# Minibinder variants against the Aquabacterium molybdopterin synthase sulfur carrier subunit

Target sequence: MITIRYFASLREKLGDGDALALHELGTPTVGGVREALMARSPLHAEALAARAGIRVSCDHELCDDAHAVTERAEVAFFPPVTGG

Starting minibinder: QTLIIPLSYFLSPKGRKILRKMLGEEYFPESEEEAEKVEIEVSLDEILSKLRKWRKSVKSESKRKDIKLAIRFLKKRPNAKAFLAYLDAIANN

Here is the predicted structure of the unmutated complex.
Amino acid sequence: MITIRYFASLREKLGDGDALALHELGTPTVGGVREALMARSPLHAEALAARAGIRVSCDHELCDDAHAVTERAEVAFFPPVTGG
Amino acid sequence: QTLIIPLSYFLSPKGRKILRKMLGEEYFPESEEEAEKVEIEVSLDEILSKLRKWRKSVKSESKRKDIKLAIRFLKKRPNAKAFLAYLDAIANN
């Protein structure tokens, strides 16, 4: 199972986390994880939309949507940084 | 184990304030122009100690959970940019 974590305001919106099986992804990447989570509810879709400036890590290292994921990956989402 | 923290890395005003308070003024140059070229070298143990102190000082259970998660992530993979991202996310919550 891929483990999903949410930080800060994302935790308040979506809870402590989620879990995904690798087979639930259209592609085995962080982008595939995002899309699978966005399909779970309108709240997930709004909060995790790529245009929202969400930062992401895979296995505790910041990455982009192209980053490959494994069956045991831990993927974390962070709210956008304001004041740019 | 040490982290090399680039001060050129963008942080929100709240994130920058917390980082400065956490590490102490002696790490920061007086001008922001000089800061863009500075990297702070700090031990992982000191960062974790400062995060634990911060966790004890906040009243928000949500922030306490986030700081605890950041500590776990840093222990598994020490990473300066990730530390700054966690800090900024928590500071703006």

All structures and outcomes here came from computational prediction, and none was measured in an assay.

## Serine 62 to tyrosine

This substitution was predicted to weaken binding greatly. Ser62, in the binder's fourth helix, had hydrogen-bonded to target Glu12. Tyrosine packed against Glu12 instead and made a backbone hydrogen bond to target Arg11. Binder Ala89 gained packing on target Phe78, while binder Asp88 lost it on target Val81, suggesting that the bulky ring shifted the fit.

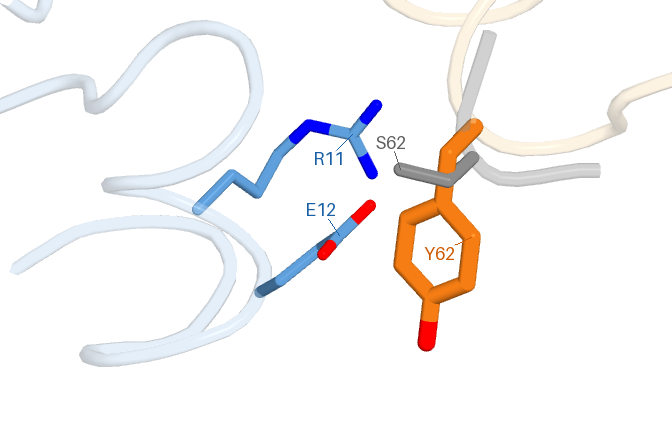
Serine 62 (gray, old) to tyrosine (orange, new), with target Arg11 and Glu12 in blue. Dashes in these pictures mark polar contacts in a single prediction; a bond that most other predictions lack is treated as absent in the text.

## Alanine 89 to arginine

The predicted outcome was a large loss of affinity. Ala89, in the binder's fifth helix, had only grazed target Ala8, Phe78 and Pro79. The variant had no reliable bound model, perhaps because this nonpolar patch could not accommodate a long, charged side chain.

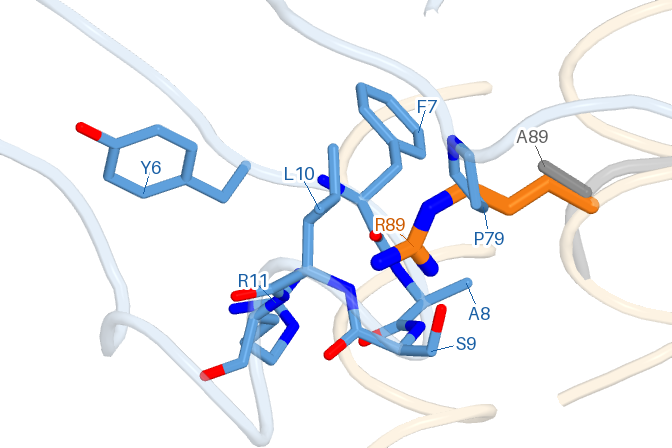
Alanine 89 to arginine, overlaid on the earlier pose, with target residues including Phe7, Ala8 and Pro79.

## Tyrosine 86 to lysine

Modelled binding deteriorated sharply versus the current lead, still the starting design. Tyr86, in the fifth helix, had rested against target Phe7 and Phe78. Lysine offered these rings a flexible, charged chain in place of an aromatic face, and the complex could not be placed with confidence.

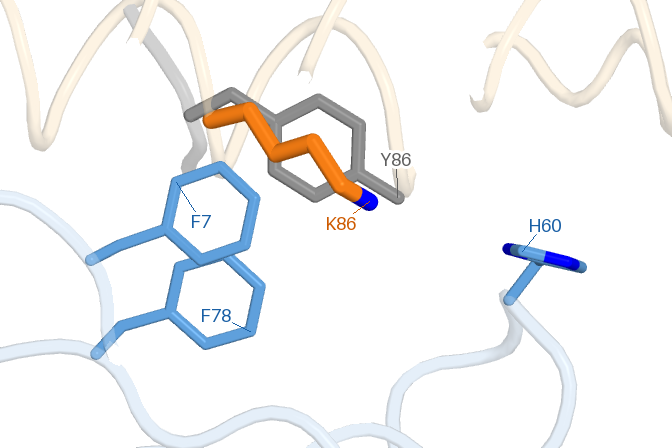
Tyrosine 86 to lysine, with target Phe7, His60 and Phe78.

## Arginine 72 to proline

Predicted affinity fell far below the current lead's, and the binding mode became uncertain. Arg72 had formed a salt bridge with target Glu74, despite lying near the like charge of target Arg5. Proline removed that charge and probably also distorted the fourth helix, since it cannot donate a backbone hydrogen bond.

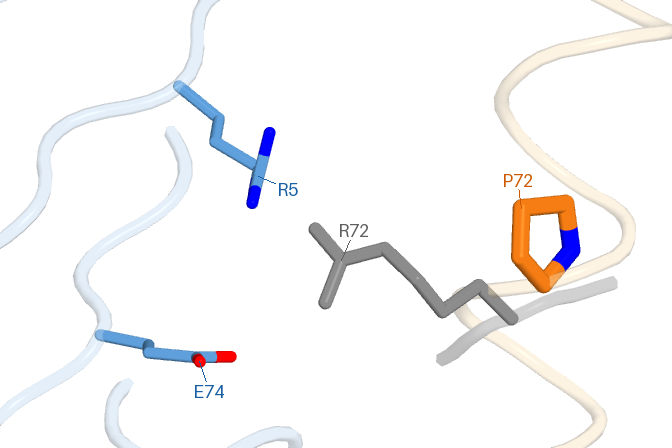
Arginine 72 to proline, with target Arg5 and Glu74.

## Leucine 69 to valine

The binder bearing Val69 badly underperformed the current lead in the prediction and had no dependable pose. Leu69 had reached from the fourth helix to target Phe7. Valine, though hydrophobic, may have been too short to maintain that packing.

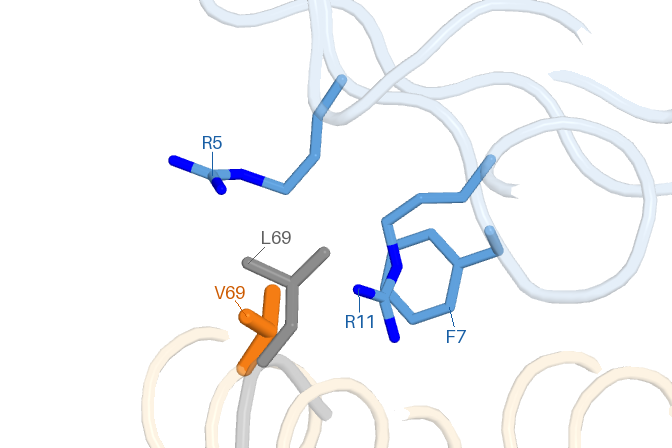
Leucine 69 to valine, with target Arg5, Phe7 and Arg11.

## Alanine 85 to serine

In silico, this variant's affinity declined steeply. Both alanine and serine packed against target Leu62 from the fifth helix, so the contacts did not explain the drop. A hydroxyl may have been costly to bury beside leucine.

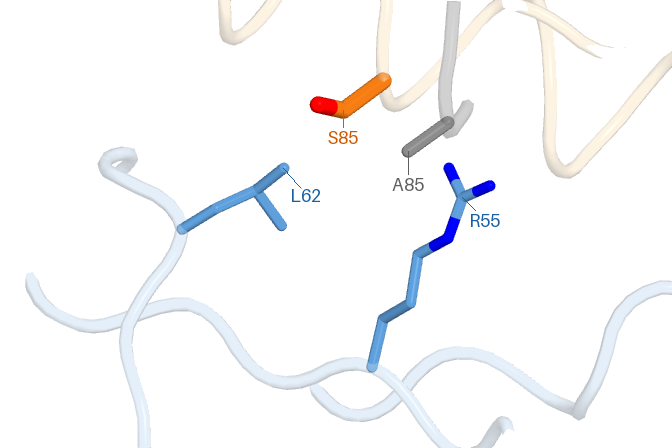
Alanine 85 to serine, with target Arg55 and Leu62.

## Phenylalanine 73 to asparagine

Asn73 was expected to make binding much weaker. Phe73, in the fourth helix, had lain against target Arg5, Phe7, His60, Glu74 and Ala76, mostly strand residues. A small polar amide probably could not cover this broad surface, and no convincing complex emerged.

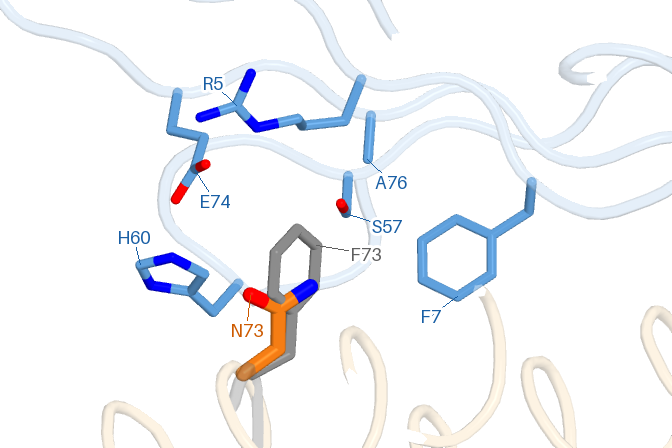
Phenylalanine 73 to asparagine, overlaid on the earlier pose, with target Arg5, Phe7, Ser57, His60, Glu74 and Ala76.

## Aspartate 66 to methionine

The prediction was a major loss of affinity, without a trustworthy pose. From the fourth helix, Asp66 had packed on target Phe7, hydrogen-bonded to the backbone of target Ala8 and formed a salt bridge with target Arg11. Methionine lacked the carboxylate that likely anchored this region.

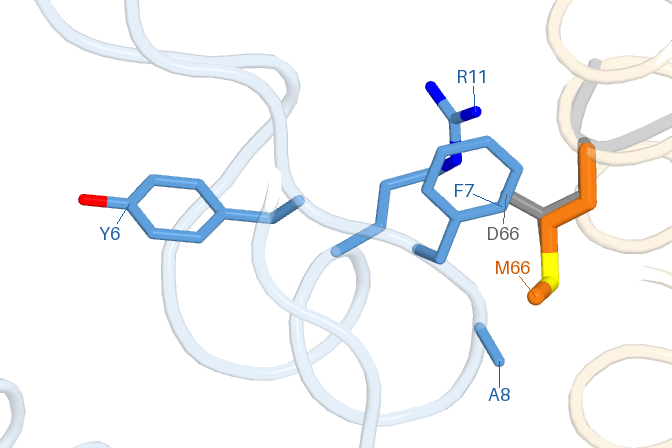
Aspartate 66 to methionine, overlaid on the earlier pose, with target Tyr6, Phe7, Ala8 and Arg11.

## Leucine 69 to alanine

Computed binding was far poorer than the current lead's. As with valine, shortening the side chain left the pose unresolved. Together, the two variants suggested that leucine's reach toward target Phe7 mattered.

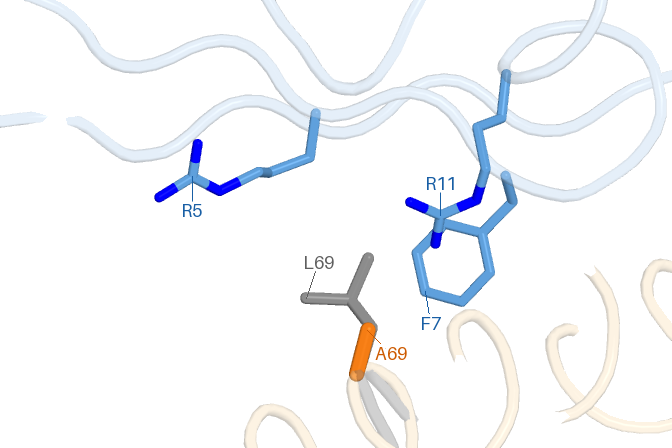
Leucine 69 to alanine, overlaid on the earlier pose, with target Arg5, Phe7 and Arg11.

## Alanine 82 to valine

Predicted affinity decreased heavily. Ala82, in the fifth helix, had made only slight contact with target His60 and Leu62. Valine gave no credible bound arrangement, possibly because its branched side chain crowded this target loop or strained the helix.

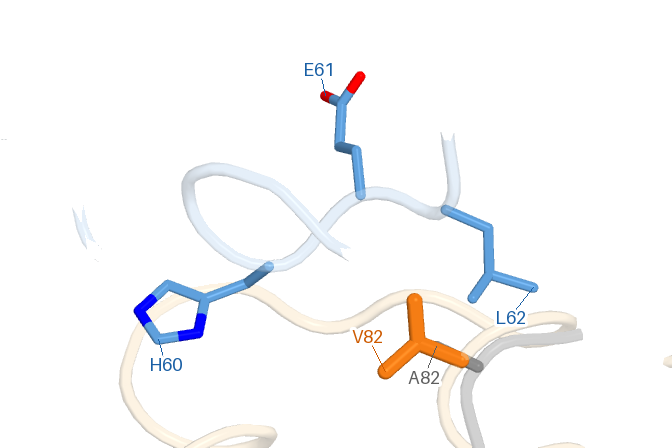
Alanine 82 to valine, with target His60, Glu61 and Leu62.

## Asparagine 93 to glutamine

The Gln93 variant was modelled to perform like the current lead and was not kept. The binder's terminal Asn93 had packed on target Ala8, whereas glutamine merely brushed target Ala8, Ser9 and Glu12. Binder Ser62 also lost its hydrogen bond to Glu12, so that bond alone was unlikely to explain the Tyr62 result.

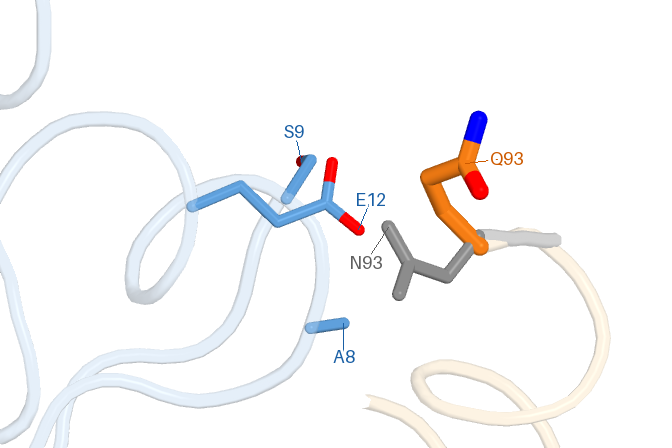
Asparagine 93 to glutamine, with target Ala8, Ser9 and Glu12.

## Tyrosine 86 to methionine

In silico, affinity dropped far below the current lead's. Methionine still packed against target Phe7 and Phe78, so contact alone was not enough. Taken with the lysine result, this suggested a need for tyrosine's broad, rigid ring.

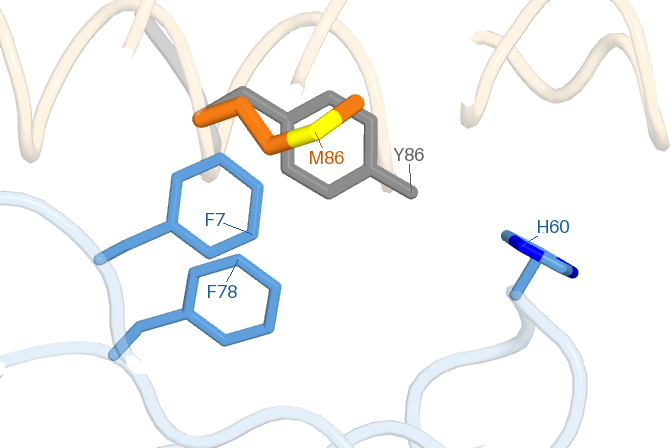
Tyrosine 86 to methionine, with target Phe7, His60 and Phe78.

## Aspartate 88 to glutamate

This substitution was predicted to strengthen binding, and the variant became the current lead. Both residues packed on target Val81 from the fifth helix, leaving no obvious explanation in the contacts. Glutamate's extra methylene may have suited the valine, and glutamate also favors helices more than aspartate does.

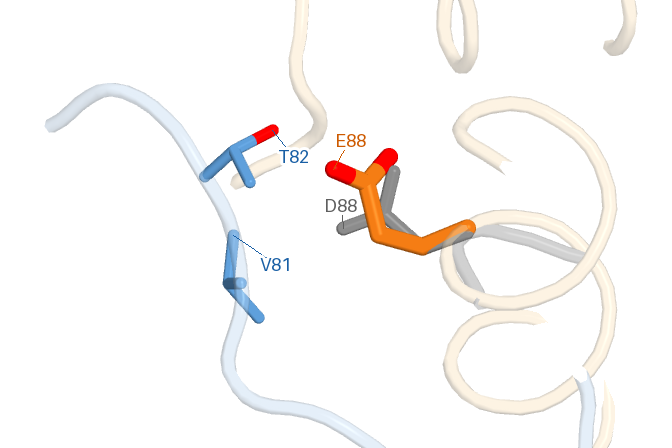
Aspartate 88 to glutamate, with target Val81 and Thr82.

## Lysine 81 to glutamate

The predicted outcome was essentially no change from the Glu88 lead, which stayed in place. Lys81, in the fifth helix, had hardly touched target Leu62. Glutamate packed against it and formed a salt bridge with target Arg55, while binder Phe10 lost contact with target Gly84. The complementary charge brought no apparent net benefit.

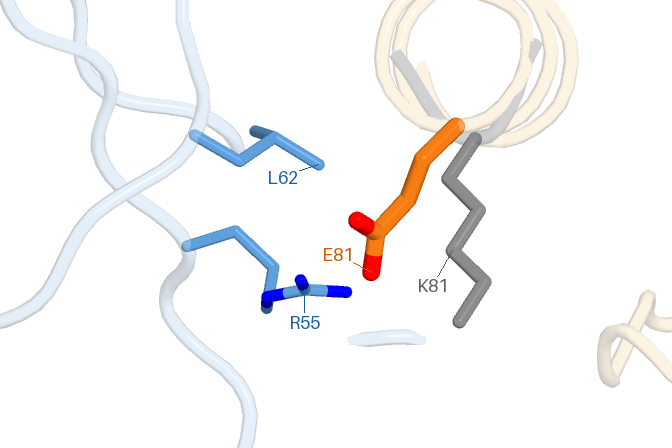
Lysine 81 to glutamate, with target Arg55 and Leu62.

## Asparagine 92 to serine

Modelled binding improved over the current lead, and Ser92 was carried forward with Glu88. Asn92, in the fifth helix, had skimmed target Thr82, and serine made no consistent target contact. The benefit was probably indirect: binder Asn79 gained a hydrogen bond to the backbone of target His60, and binder Asn93 gained packing on target Ser9. Binder Phe10 lost its contact with target Gly84.

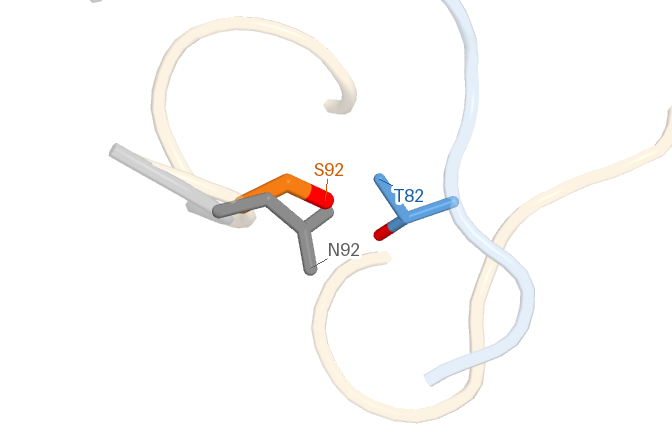
Asparagine 92 to serine, with target Thr82.

## Lysine 81 to glutamate

With the current lead now carrying Ser92, this substitution decreased predicted affinity. Glu81 again paired with target Arg55 and packed on target Leu62, and binder Arg77 gained packing on target Glu61. However, binder Asn79 and Asn93 lost their hydrogen bonds to the target's His60 backbone and Glu12, respectively. Those losses may explain why a previously neutral substitution became costly.

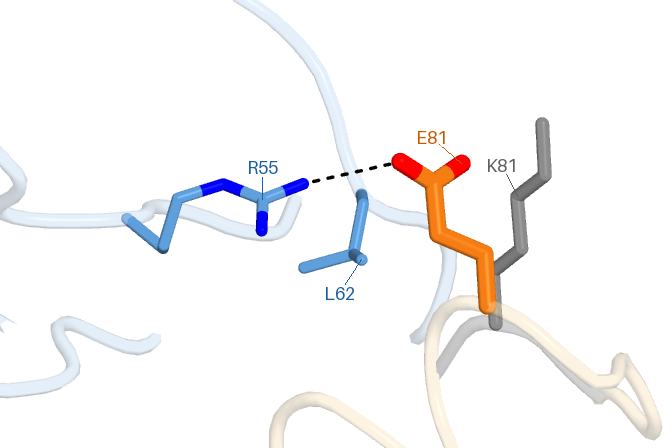
Lysine 81 to glutamate in the Ser92 design, with target Arg55 and Leu62.

## Alanine 82 to threonine

The binder bearing Thr82 underperformed the current lead in the prediction. Like alanine, threonine only lightly touched target His60 and Leu62, though it also grazed target Glu61. Binder Asn79 lost its hydrogen bond to the His60 backbone. As with valine, a branched side chain seemed to fit poorly here.

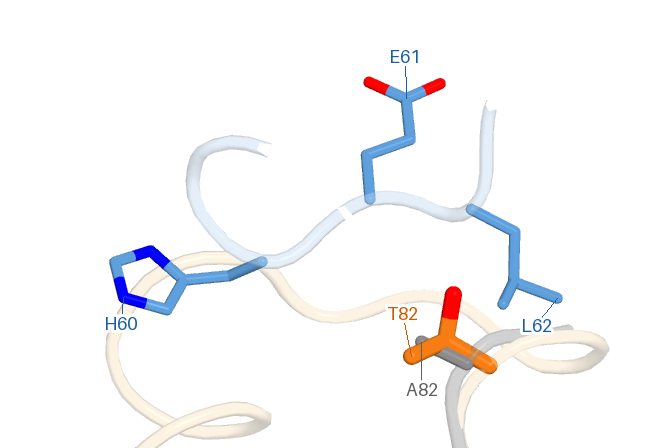
Alanine 82 to threonine, with target His60, Glu61 and Leu62.

## Phenylalanine 10 to glutamate

In silico, affinity was on par with the current lead's, and the substitution was not adopted. Phe10, in a binder loop, had packed on target Val81, whereas glutamate made only glancing contact with target Arg55. The ring therefore appeared to contribute little.

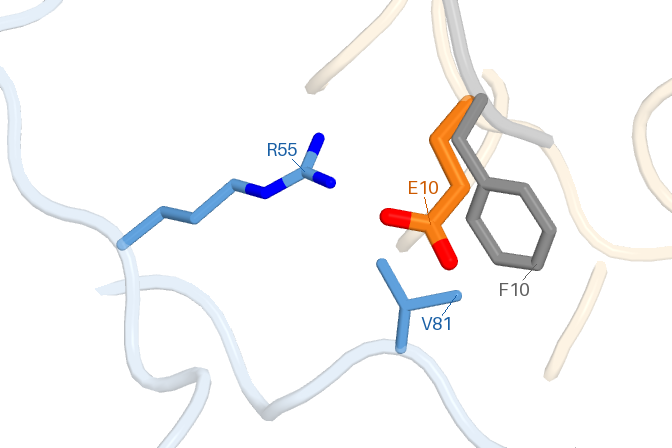
Phenylalanine 10 to glutamate, with target Arg55 and Val81.

## Aspartate 66 to threonine

Thr66 was expected to weaken binding severely, and its placement on the target was uncertain. Threonine can hydrogen-bond, but it could not replace the salt bridge from Asp66 to target Arg11. Alongside methionine, it pointed to a need for negative charge here.

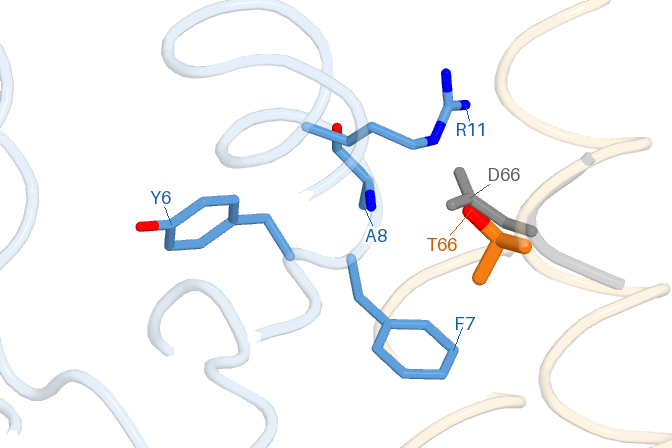
Aspartate 66 to threonine, overlaid on the earlier pose, with target Tyr6, Phe7, Ala8 and Arg11.

## Final design

The best design combined aspartate 88 to glutamate with asparagine 92 to serine. It had a confidently modelled interface and was predicted to bind far better than the starting design.

Final sequence: QTLIIPLSYFLSPKGRKILRKMLGEEYFPESEEEAEKVEIEVSLDEILSKLRKWRKSVKSESKRKDIKLAIRFLKKRPNAKAFLAYLEAIASN

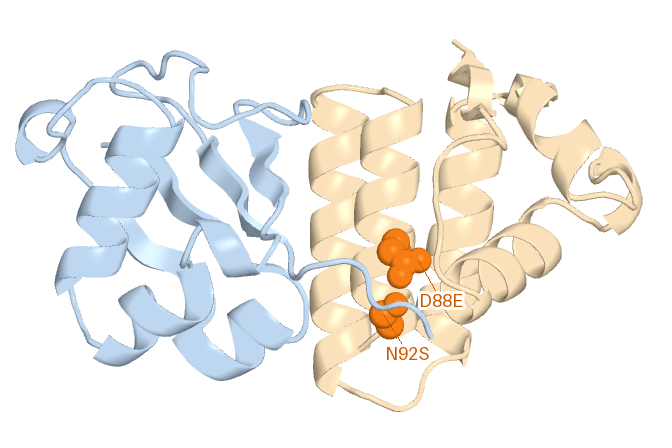
The final complex, with the target pale blue, the binder pale orange and the substituted side chains as orange spheres.

## What this target wants from a binder

The predictions favored a hydrophobic core around target Phe7, built from the binder's fourth and fifth helices: a full-length leucine at 69 and aromatic rings at 73 and 86. Around it, they favored binder Asp66 facing target Arg11 and the Ala8 backbone, binder Arg72 facing target Glu74, and a small serine at binder position 62.

In the fifth helix, the models preferred alanine at 82, 85 and 89, glutamate at 88 beside target Val81, and serine at 92. The hydrogen bond from binder Asn79 to the target's His60 backbone appeared worth preserving, while binder positions 10 and 93 tolerated the substitutions tried.

The predictions argued against shrinking or polarizing the core, neutralizing binder Asp66, placing proline in the fourth helix, or enlarging the close-fitting alanines. Even a new salt bridge to target Arg55 brought no computed gain.